Mutations in a minibinder designed against a GlxA family regulator

The starting design was a helical minibinder of 94 residues, modelled against an arginine-rich face of a Burkholderiaceae GlxA family transcriptional regulator with an amidase domain. All structures were predictions, and effects on binding were judged by scoring their interfaces, not by measurement.

Target sequence, possibly a single domain: MIAIQQYMLDNLAVEHTLASLAERAHMSARNMTRLFSKECGIRPTLFLNNARIDAARRYLESTDLPLRDIARWCGFDGTDGLRRTFQRRLQINPADYRSRFRSADSPDRRQDVVAHAR

Starting binder: EDFYELMRKAIDEDDLFDDTEELLDEIEEAAKKAKNEEEAKKYKKLIEDIWQVLEVLYALELKGDYDEEEIIKILIKYEKIKRKFYKLKKKSKQ

Predicted starting complex, target first:
Amino acid sequence: MIAIQQYMLDNLAVEHTLASLAERAHMSARNMTRLFSKECGIRPTLFLNNARIDAARRYLESTDLPLRDIARWCGFDGTDGLRRTFQRRLQINPADYRSRFRSADSPDRRQDVVAHAR
Amino acid sequence: EDFYELMRKAIDEDDLFDDTEELLDEIEEAAKKAKNEEEAKKYKKLIEDIWQVLEVLYALELKGDYDEEEIIKILIKYEKIKRKFYKLKKKSKQ
């Protein structure tokens, strides 16, 4: 299951389905979800959602990309999808998160951001 | 606390995922202990139905966006399958 984890991390913007992930793992969807949960401690769909949120957080902290572009790069269903998921998981909307982080930001973090945003 | 808030909280806190997985496991165990082929077939149909519930839950989670109508639909389907299973399980004990 580590290979499926890495595949999802490398392909956040791809439209994954349970079936497509299971096909890549060469097993049934049911067996893949059970094995992933056993080995990784969470279901694969939650892992992907968490990875997408984590990536969006990094873009918000580290870049000036519009929310529309962050949503696209991270695999959310538009800006509304990003906003709703971010609010549900982190209890703050993305624009407010970016604003609060920049108030506390340091110059060193901005240097890393430019290299990553590519 | 209204009905919709409780249902959204159940999904967000993984309770519906956990309950659905547990029900699937219970139906699978009952299918293994089925007395005859007809009973096993009924349990296997319930397994297919509850797996469809899980597939919808996974799809909604991948989408990252739930609306009230989708949550209500899946909860109704889950409860219907659960009721069918326990009725069948009771009948098998008789």

The binder's second helix brought acidic side chains to target Arg30, Arg34 and Arg43. Its third helix laid Trp51, Tyr58, Glu61 and Leu62 across a surface including target Leu18, Thr33 and Thr45, and the following loop reached target Arg84 and Arg88.

The first candidate carried Glu61Gln. The binder's glutamate had formed a salt bridge with target Arg43 and hydrogen bonds with Thr45 and the Leu46 backbone. The calculation strongly disfavored the mutation. The binder could no longer be placed reliably, suggesting that this site needs a charge that the similarly sized amide lacks.

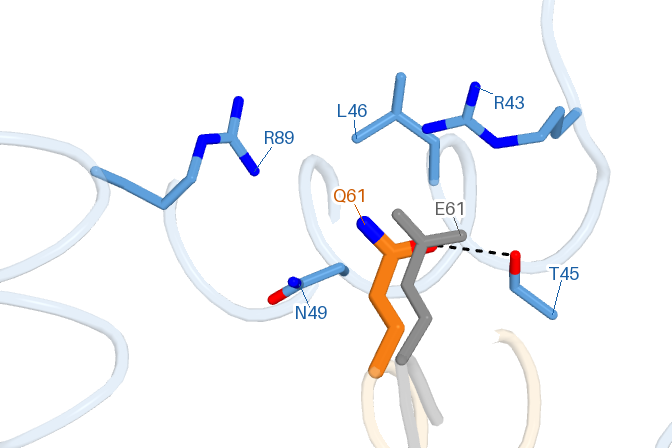
Glu61Gln is shown with the old side chain gray, the new one orange, and target residues including Arg43, Thr45 and Leu46 blue. Each close-up shows one of several predicted models, with close polar atoms joined by dashes; the text goes by what most predictions agree on, which may be fewer bonds.

Tyr66Phe removed the hydroxyl from a loop residue resting against target Arg88. The modelled interface improved, and this candidate became the running best. Phenylalanine kept the Arg88 contact, so the ring appeared sufficient, although the contacts did not explain the gain.

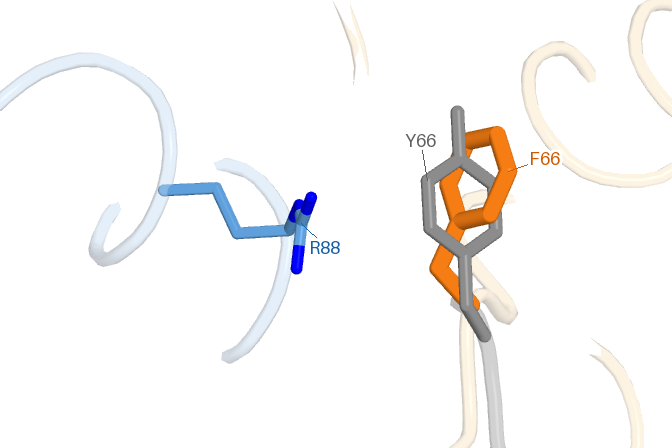
Tyr66Phe is shown beside target Arg88.

Tyr58Met and Leu60Met came together in the third helix, where the tyrosine touched target Leu18, Thr33, Arg43 and Thr45 and the leucine had no persistent partner. The pair was superior by the score and was carried forward. Met58 kept the same neighbors, while Met60 stayed out of contact. A flexible methionine may fit this patch better than a rigid ring, but neither mutation was tested alone.

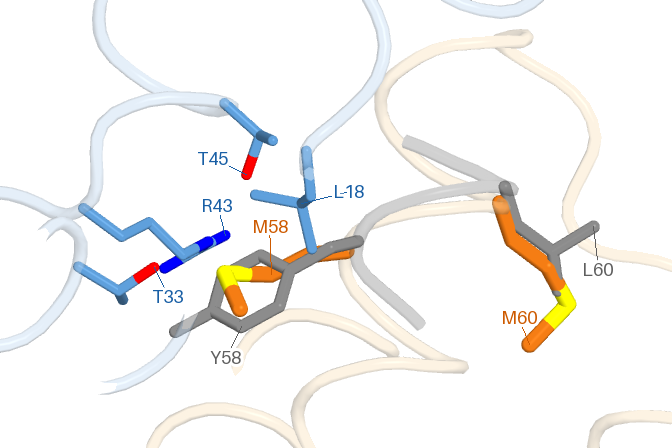
Tyr58Met and Leu60Met are shown with target Leu18, Thr33, Arg43 and Thr45.

Glu28Leu and Glu55Val replaced, respectively, a salt-bridge partner of target Arg34 and a residue grazing target Leu18. The combination was expected to hurt binding and was dropped. Both new side chains only brushed those residues, probably giving up a charge pair for little hydrophobic burial.

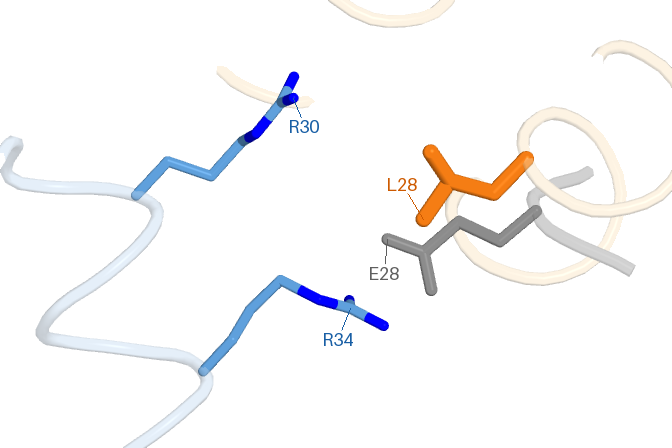
Glu28Leu is shown with target Arg30 and Arg34.

The next candidate combined Glu21Leu, at the fringe of target Arg43, with Asp65Ser, at a loop position salt-bridged to target Arg84. It was inferior to the running best by the score. Leu21 found no lasting partner and Ser65 scarcely reached Arg84, consistent with a poorer match to the positive surface.

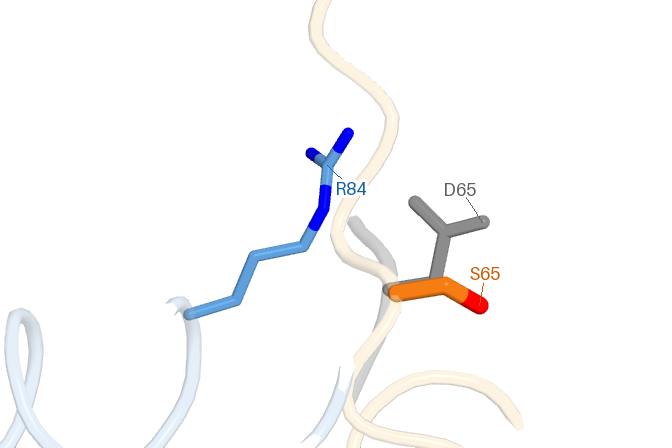
Asp65Ser is shown beside target Arg84.

Glu55Met and Met58Ile altered the third helix, where the glutamate skimmed target Leu18 and the methionine lay against Leu18, Thr33, Arg43 and Thr45. By the model, this candidate was far less likely to bind. No dependable complex emerged. Branched isoleucine may fit poorly at position 58, though its effect could not be separated from that of Met55.

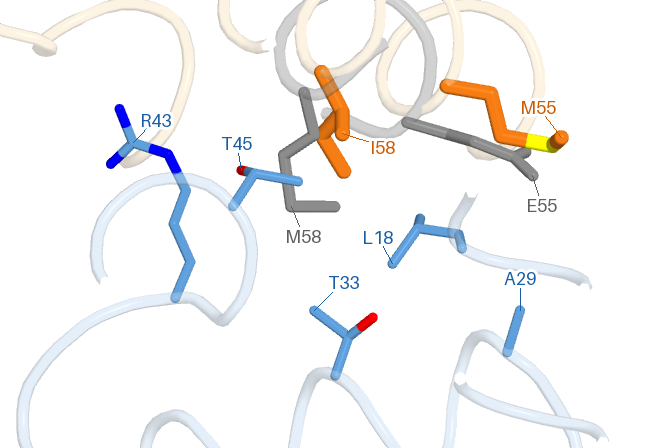
Met58Ile and Glu55Met are shown with target Leu18, Ala29, Thr33, Arg43 and Thr45.

Phe17Tyr changed a ring lying on target Arg43, and Leu62Asn a side chain nestled against target Thr17 and Thr45. The modelled interface deteriorated sharply. Tyr17 retained its contact, whereas Asn62 made only glancing ones around target His16, Leu48 and Arg52, making lost nonpolar packing the likelier cause.

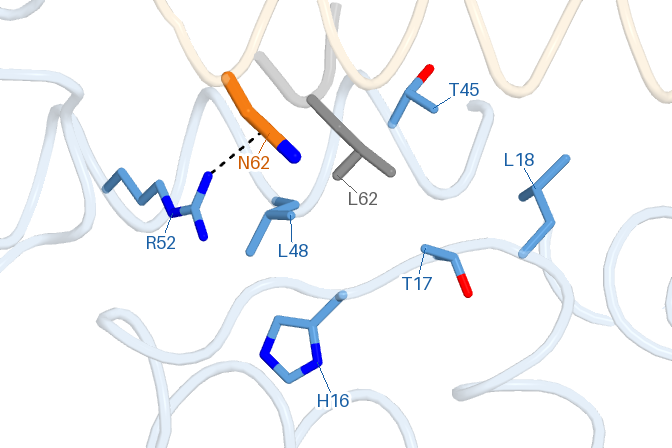
Leu62Asn is shown among target His16, Thr17, Thr45, Leu48 and Arg52.

Trp51Lys was paired with Gly64Asp. The tryptophan had covered target Ala29, Arg30 and Thr33, and the glycine backbone had hydrogen-bonded to target Arg84. The pair was heavily disfavored by the calculation, which found no convincing placement. Replacing a broad ring with a positive charge beside an arginine was a plausible cause.

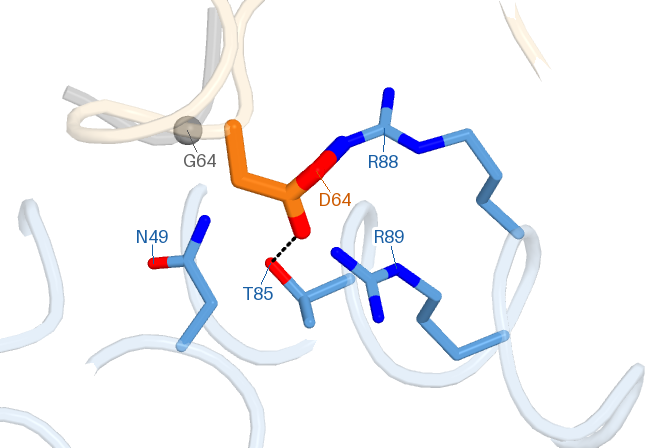
Gly64Asp is shown with target Asn49, Thr85, Arg88 and Arg89.

Gly64Asp then appeared with Glu13Ala, which removed a side chain in marginal contact with target Arg88. The score was essentially unchanged, and the running best stood. Asp64 kept the backbone bond and added hydrogen bonds to target Thr85 and a salt bridge to Arg88, perhaps offset by losses elsewhere, including binder Asp14's bridge to target Arg89. This tolerance pointed to Lys51 as the previous candidate's main problem.

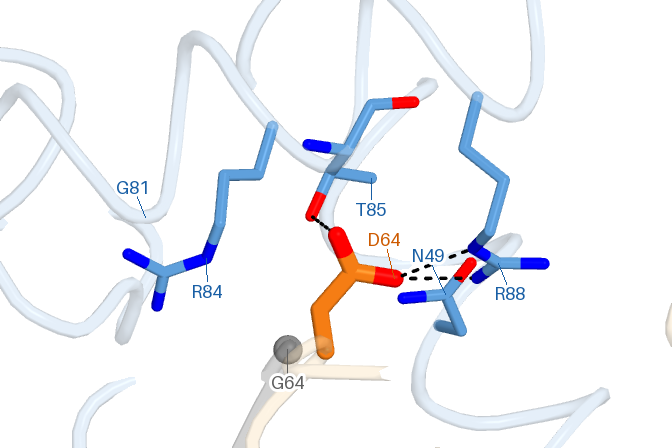
Gly64Asp is shown with target Gly81, Arg84, Thr85 and Arg88.

Glu21Leu was next tested alone, removing the carboxylate near target Arg43. The model rated this candidate less likely to bind. Leucine merely grazed target Ser37, suggesting that even a loosely engaged acid contributes near these arginines.

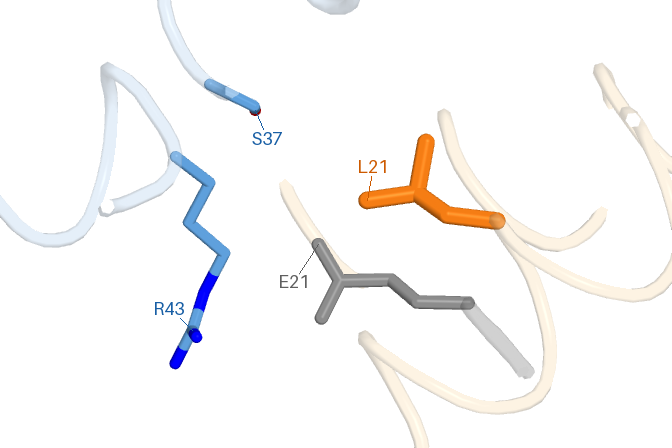
Glu21Leu is shown with target Ser37 and Arg43.

Trp51Gln put a smaller, polar side chain in place of the ring covering target Ala29, Arg30 and Thr33. The result was far inferior by the score. Glutamine hardly reached Arg30, and binder Leu24 and Glu28 lost their contacts with target Arg34. The ring therefore seemed both to supply packing and to steady the neighboring helix on the target.

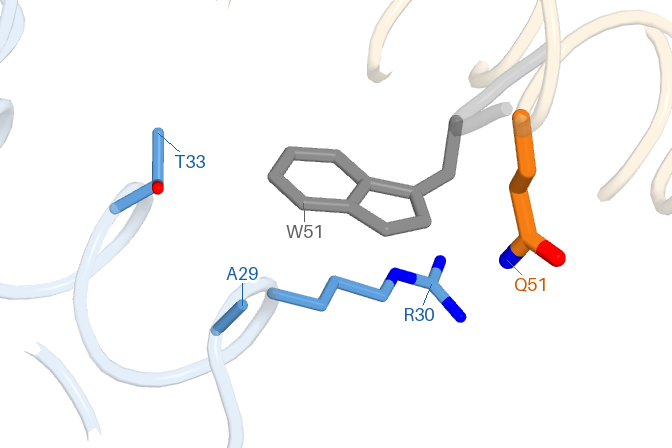
Trp51Gln is shown with target Ala29, Arg30 and Thr33.

Glu61Lys reversed the charge facing target Arg43 and Thr45, while Leu62Phe enlarged the residue against target Thr17 and Thr45. Together they were expected to hurt binding severely. The prediction settled on no trustworthy arrangement. Repulsion from Arg43 was a likely factor, possibly compounded by the bulkier ring.

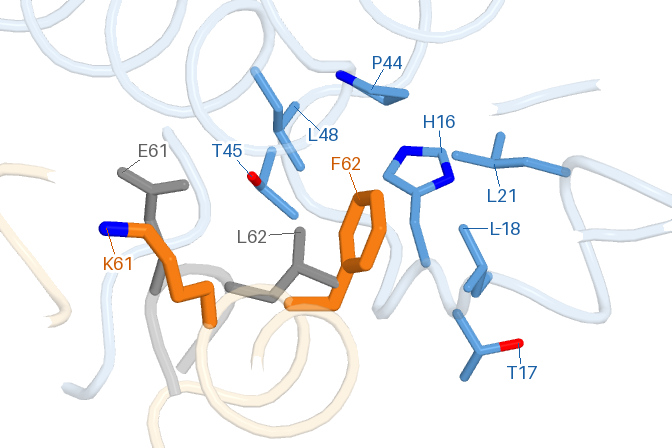
Leu62Phe and Glu61Lys are shown with target His16, Thr17, Leu18 and Thr45.

Leu62Tyr, at the same site on target Thr17 and Thr45, came with Asp65Glu, which lengthened the partner of target Arg84. The modelled interface deteriorated greatly. Glu65 preserved the salt bridge, but Tyr62 lay against target His16 and Leu48 instead, hydrogen-bonding to the His16 backbone. The ring may have been too large for the leucine's site.

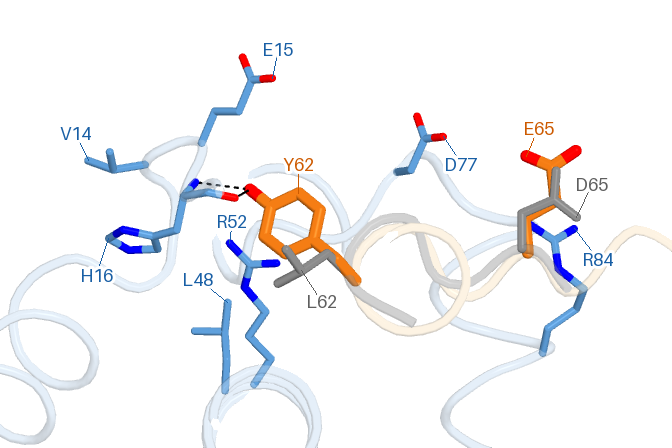
Leu62Tyr and Asp65Glu are shown with target His16, Leu48 and Arg84.

Glu61Ile and Phe66Gln replaced the carboxylate bound to target Arg43 and Thr45 and the ring on target Arg88. The calculation disfavored this candidate by a wide margin and left its position uncertain. That fitted a need for glutamate at position 61, although losing the ring could also have mattered.

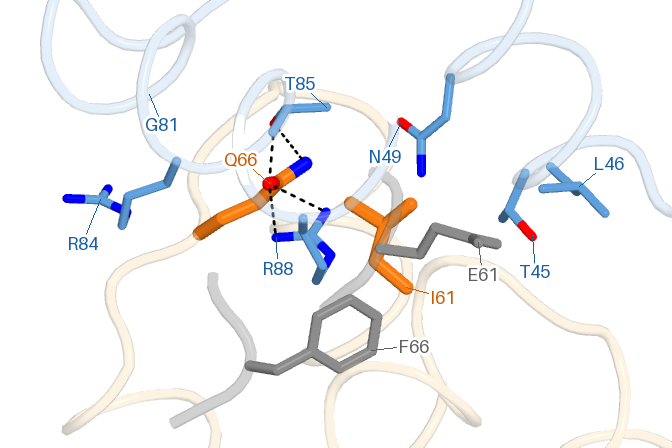
Glu61Ile and Phe66Gln are shown with target Thr45, Leu46, Arg84 and Arg88.

Thr20Gly and Ile47Gly removed side chains from the second and third helices. The threonine had no regular target contact, and the isoleucine only skimmed target Arg30. The pair was expected to help binding and gave the new running best. Neither glycine engaged the target, but the binder shifted: its Ile11 backbone bonded to target Arg88, its Glu13 paired with Arg89 and its Phe17 reached Thr33, while its Glu61 left Leu46. Glycine usually destabilizes helices, but here the reduced bulk may have let the binder settle differently.

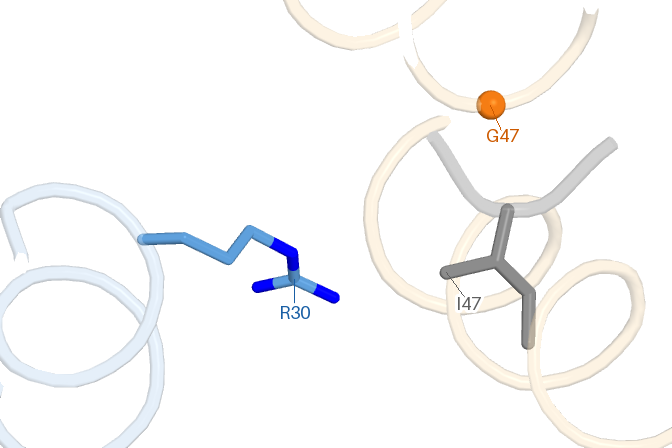
Ile47Gly is shown beside target Arg30.

On this background, Glu21Leu was combined with Lys44Asp. Binder Glu21 now formed a salt bridge with target Arg30, whereas Lys44 had no stable partner. Binding became much less likely, by the model. Leu21 only brushed target Ser37, Asp44 remained unengaged, and binder Glu13 lost its bridges to target Arg88 and Arg89. The acid at position 21 may have mattered more in the shifted arrangement, though Asp44 could have contributed.

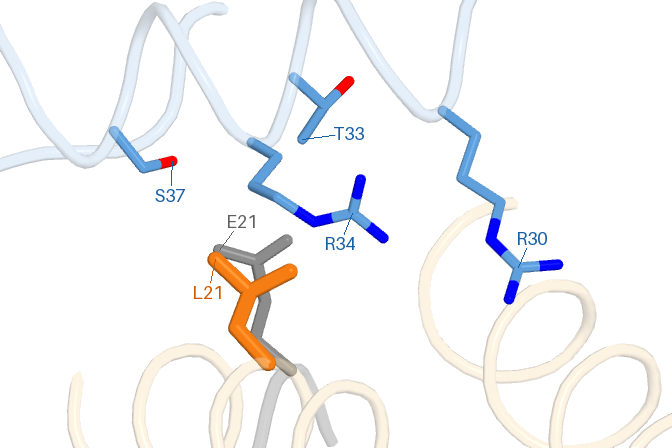
Glu21Leu is shown with target Arg30, Thr33, Arg34 and Ser37.

Phe17Met and Trp51Leu replaced aromatic rings, the former on target Thr33 and Arg43 and the latter on target Ala29, Arg30 and Thr33. This candidate was greatly inferior by the score. Met17 held only Arg43 and Leu51 made no sustained contact, suggesting that hydrophobicity cannot substitute for the tryptophan's reach.

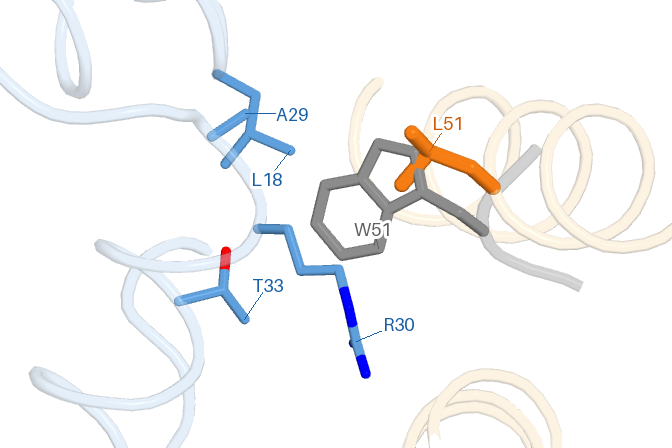
Trp51Leu is shown with target Leu18, Ala29, Arg30 and Thr33.

The best design overall carried Thr20Gly, Ile47Gly, Tyr58Met, Leu60Met and Tyr66Phe. It was far superior to the starting design by the score, and its interface was predicted with confidence.

Final binder: EDFYELMRKAIDEDDLFDDGEELLDEIEEAAKKAKNEEEAKKYKKLGEDIWQVLEVLMAMELKGDFDEEEIIKILIKYEKIKRKFYKLKKKSKQ

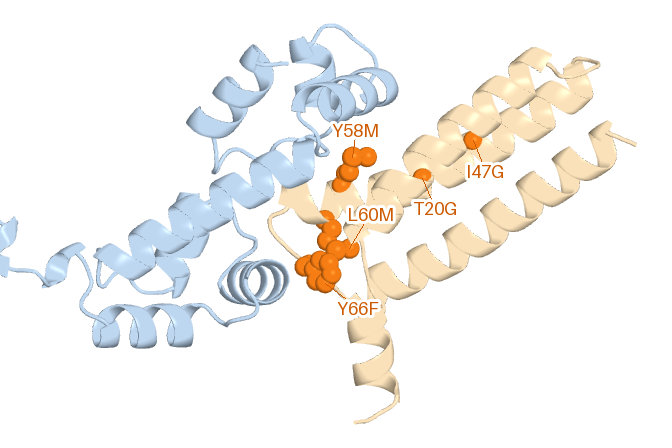
The final complex is shown with the target pale blue, the binder pale orange, and side chains that differ from the start as orange spheres.

For this target, the predictions favor a binder with closely fitted packing surrounded by negative charge. The third helix carries the core: a broad tryptophan at position 51 over target Ala29, Arg30 and Thr33, methionine at 58 against Leu18, glutamate at 61 for Arg43 and Thr45, and leucine at 62 against Thr17. Phenylalanines at binder positions 17 and 66 rest on target arginines, and acids at 13, 14, 21, 25, 28 and 65 pair with the arginines across this face. Glycines at 20 and 47 were favored as a pair, as were methionines at 58 and 60. The predictions argue against removing the charge at 61, shrinking residue 51 or exchanging the acid at 21 for leucine. Less directly, from combined mutations, they also argue against isoleucine at 58, asparagine or an aromatic ring at 62, and loss of the acids at 28 and 65.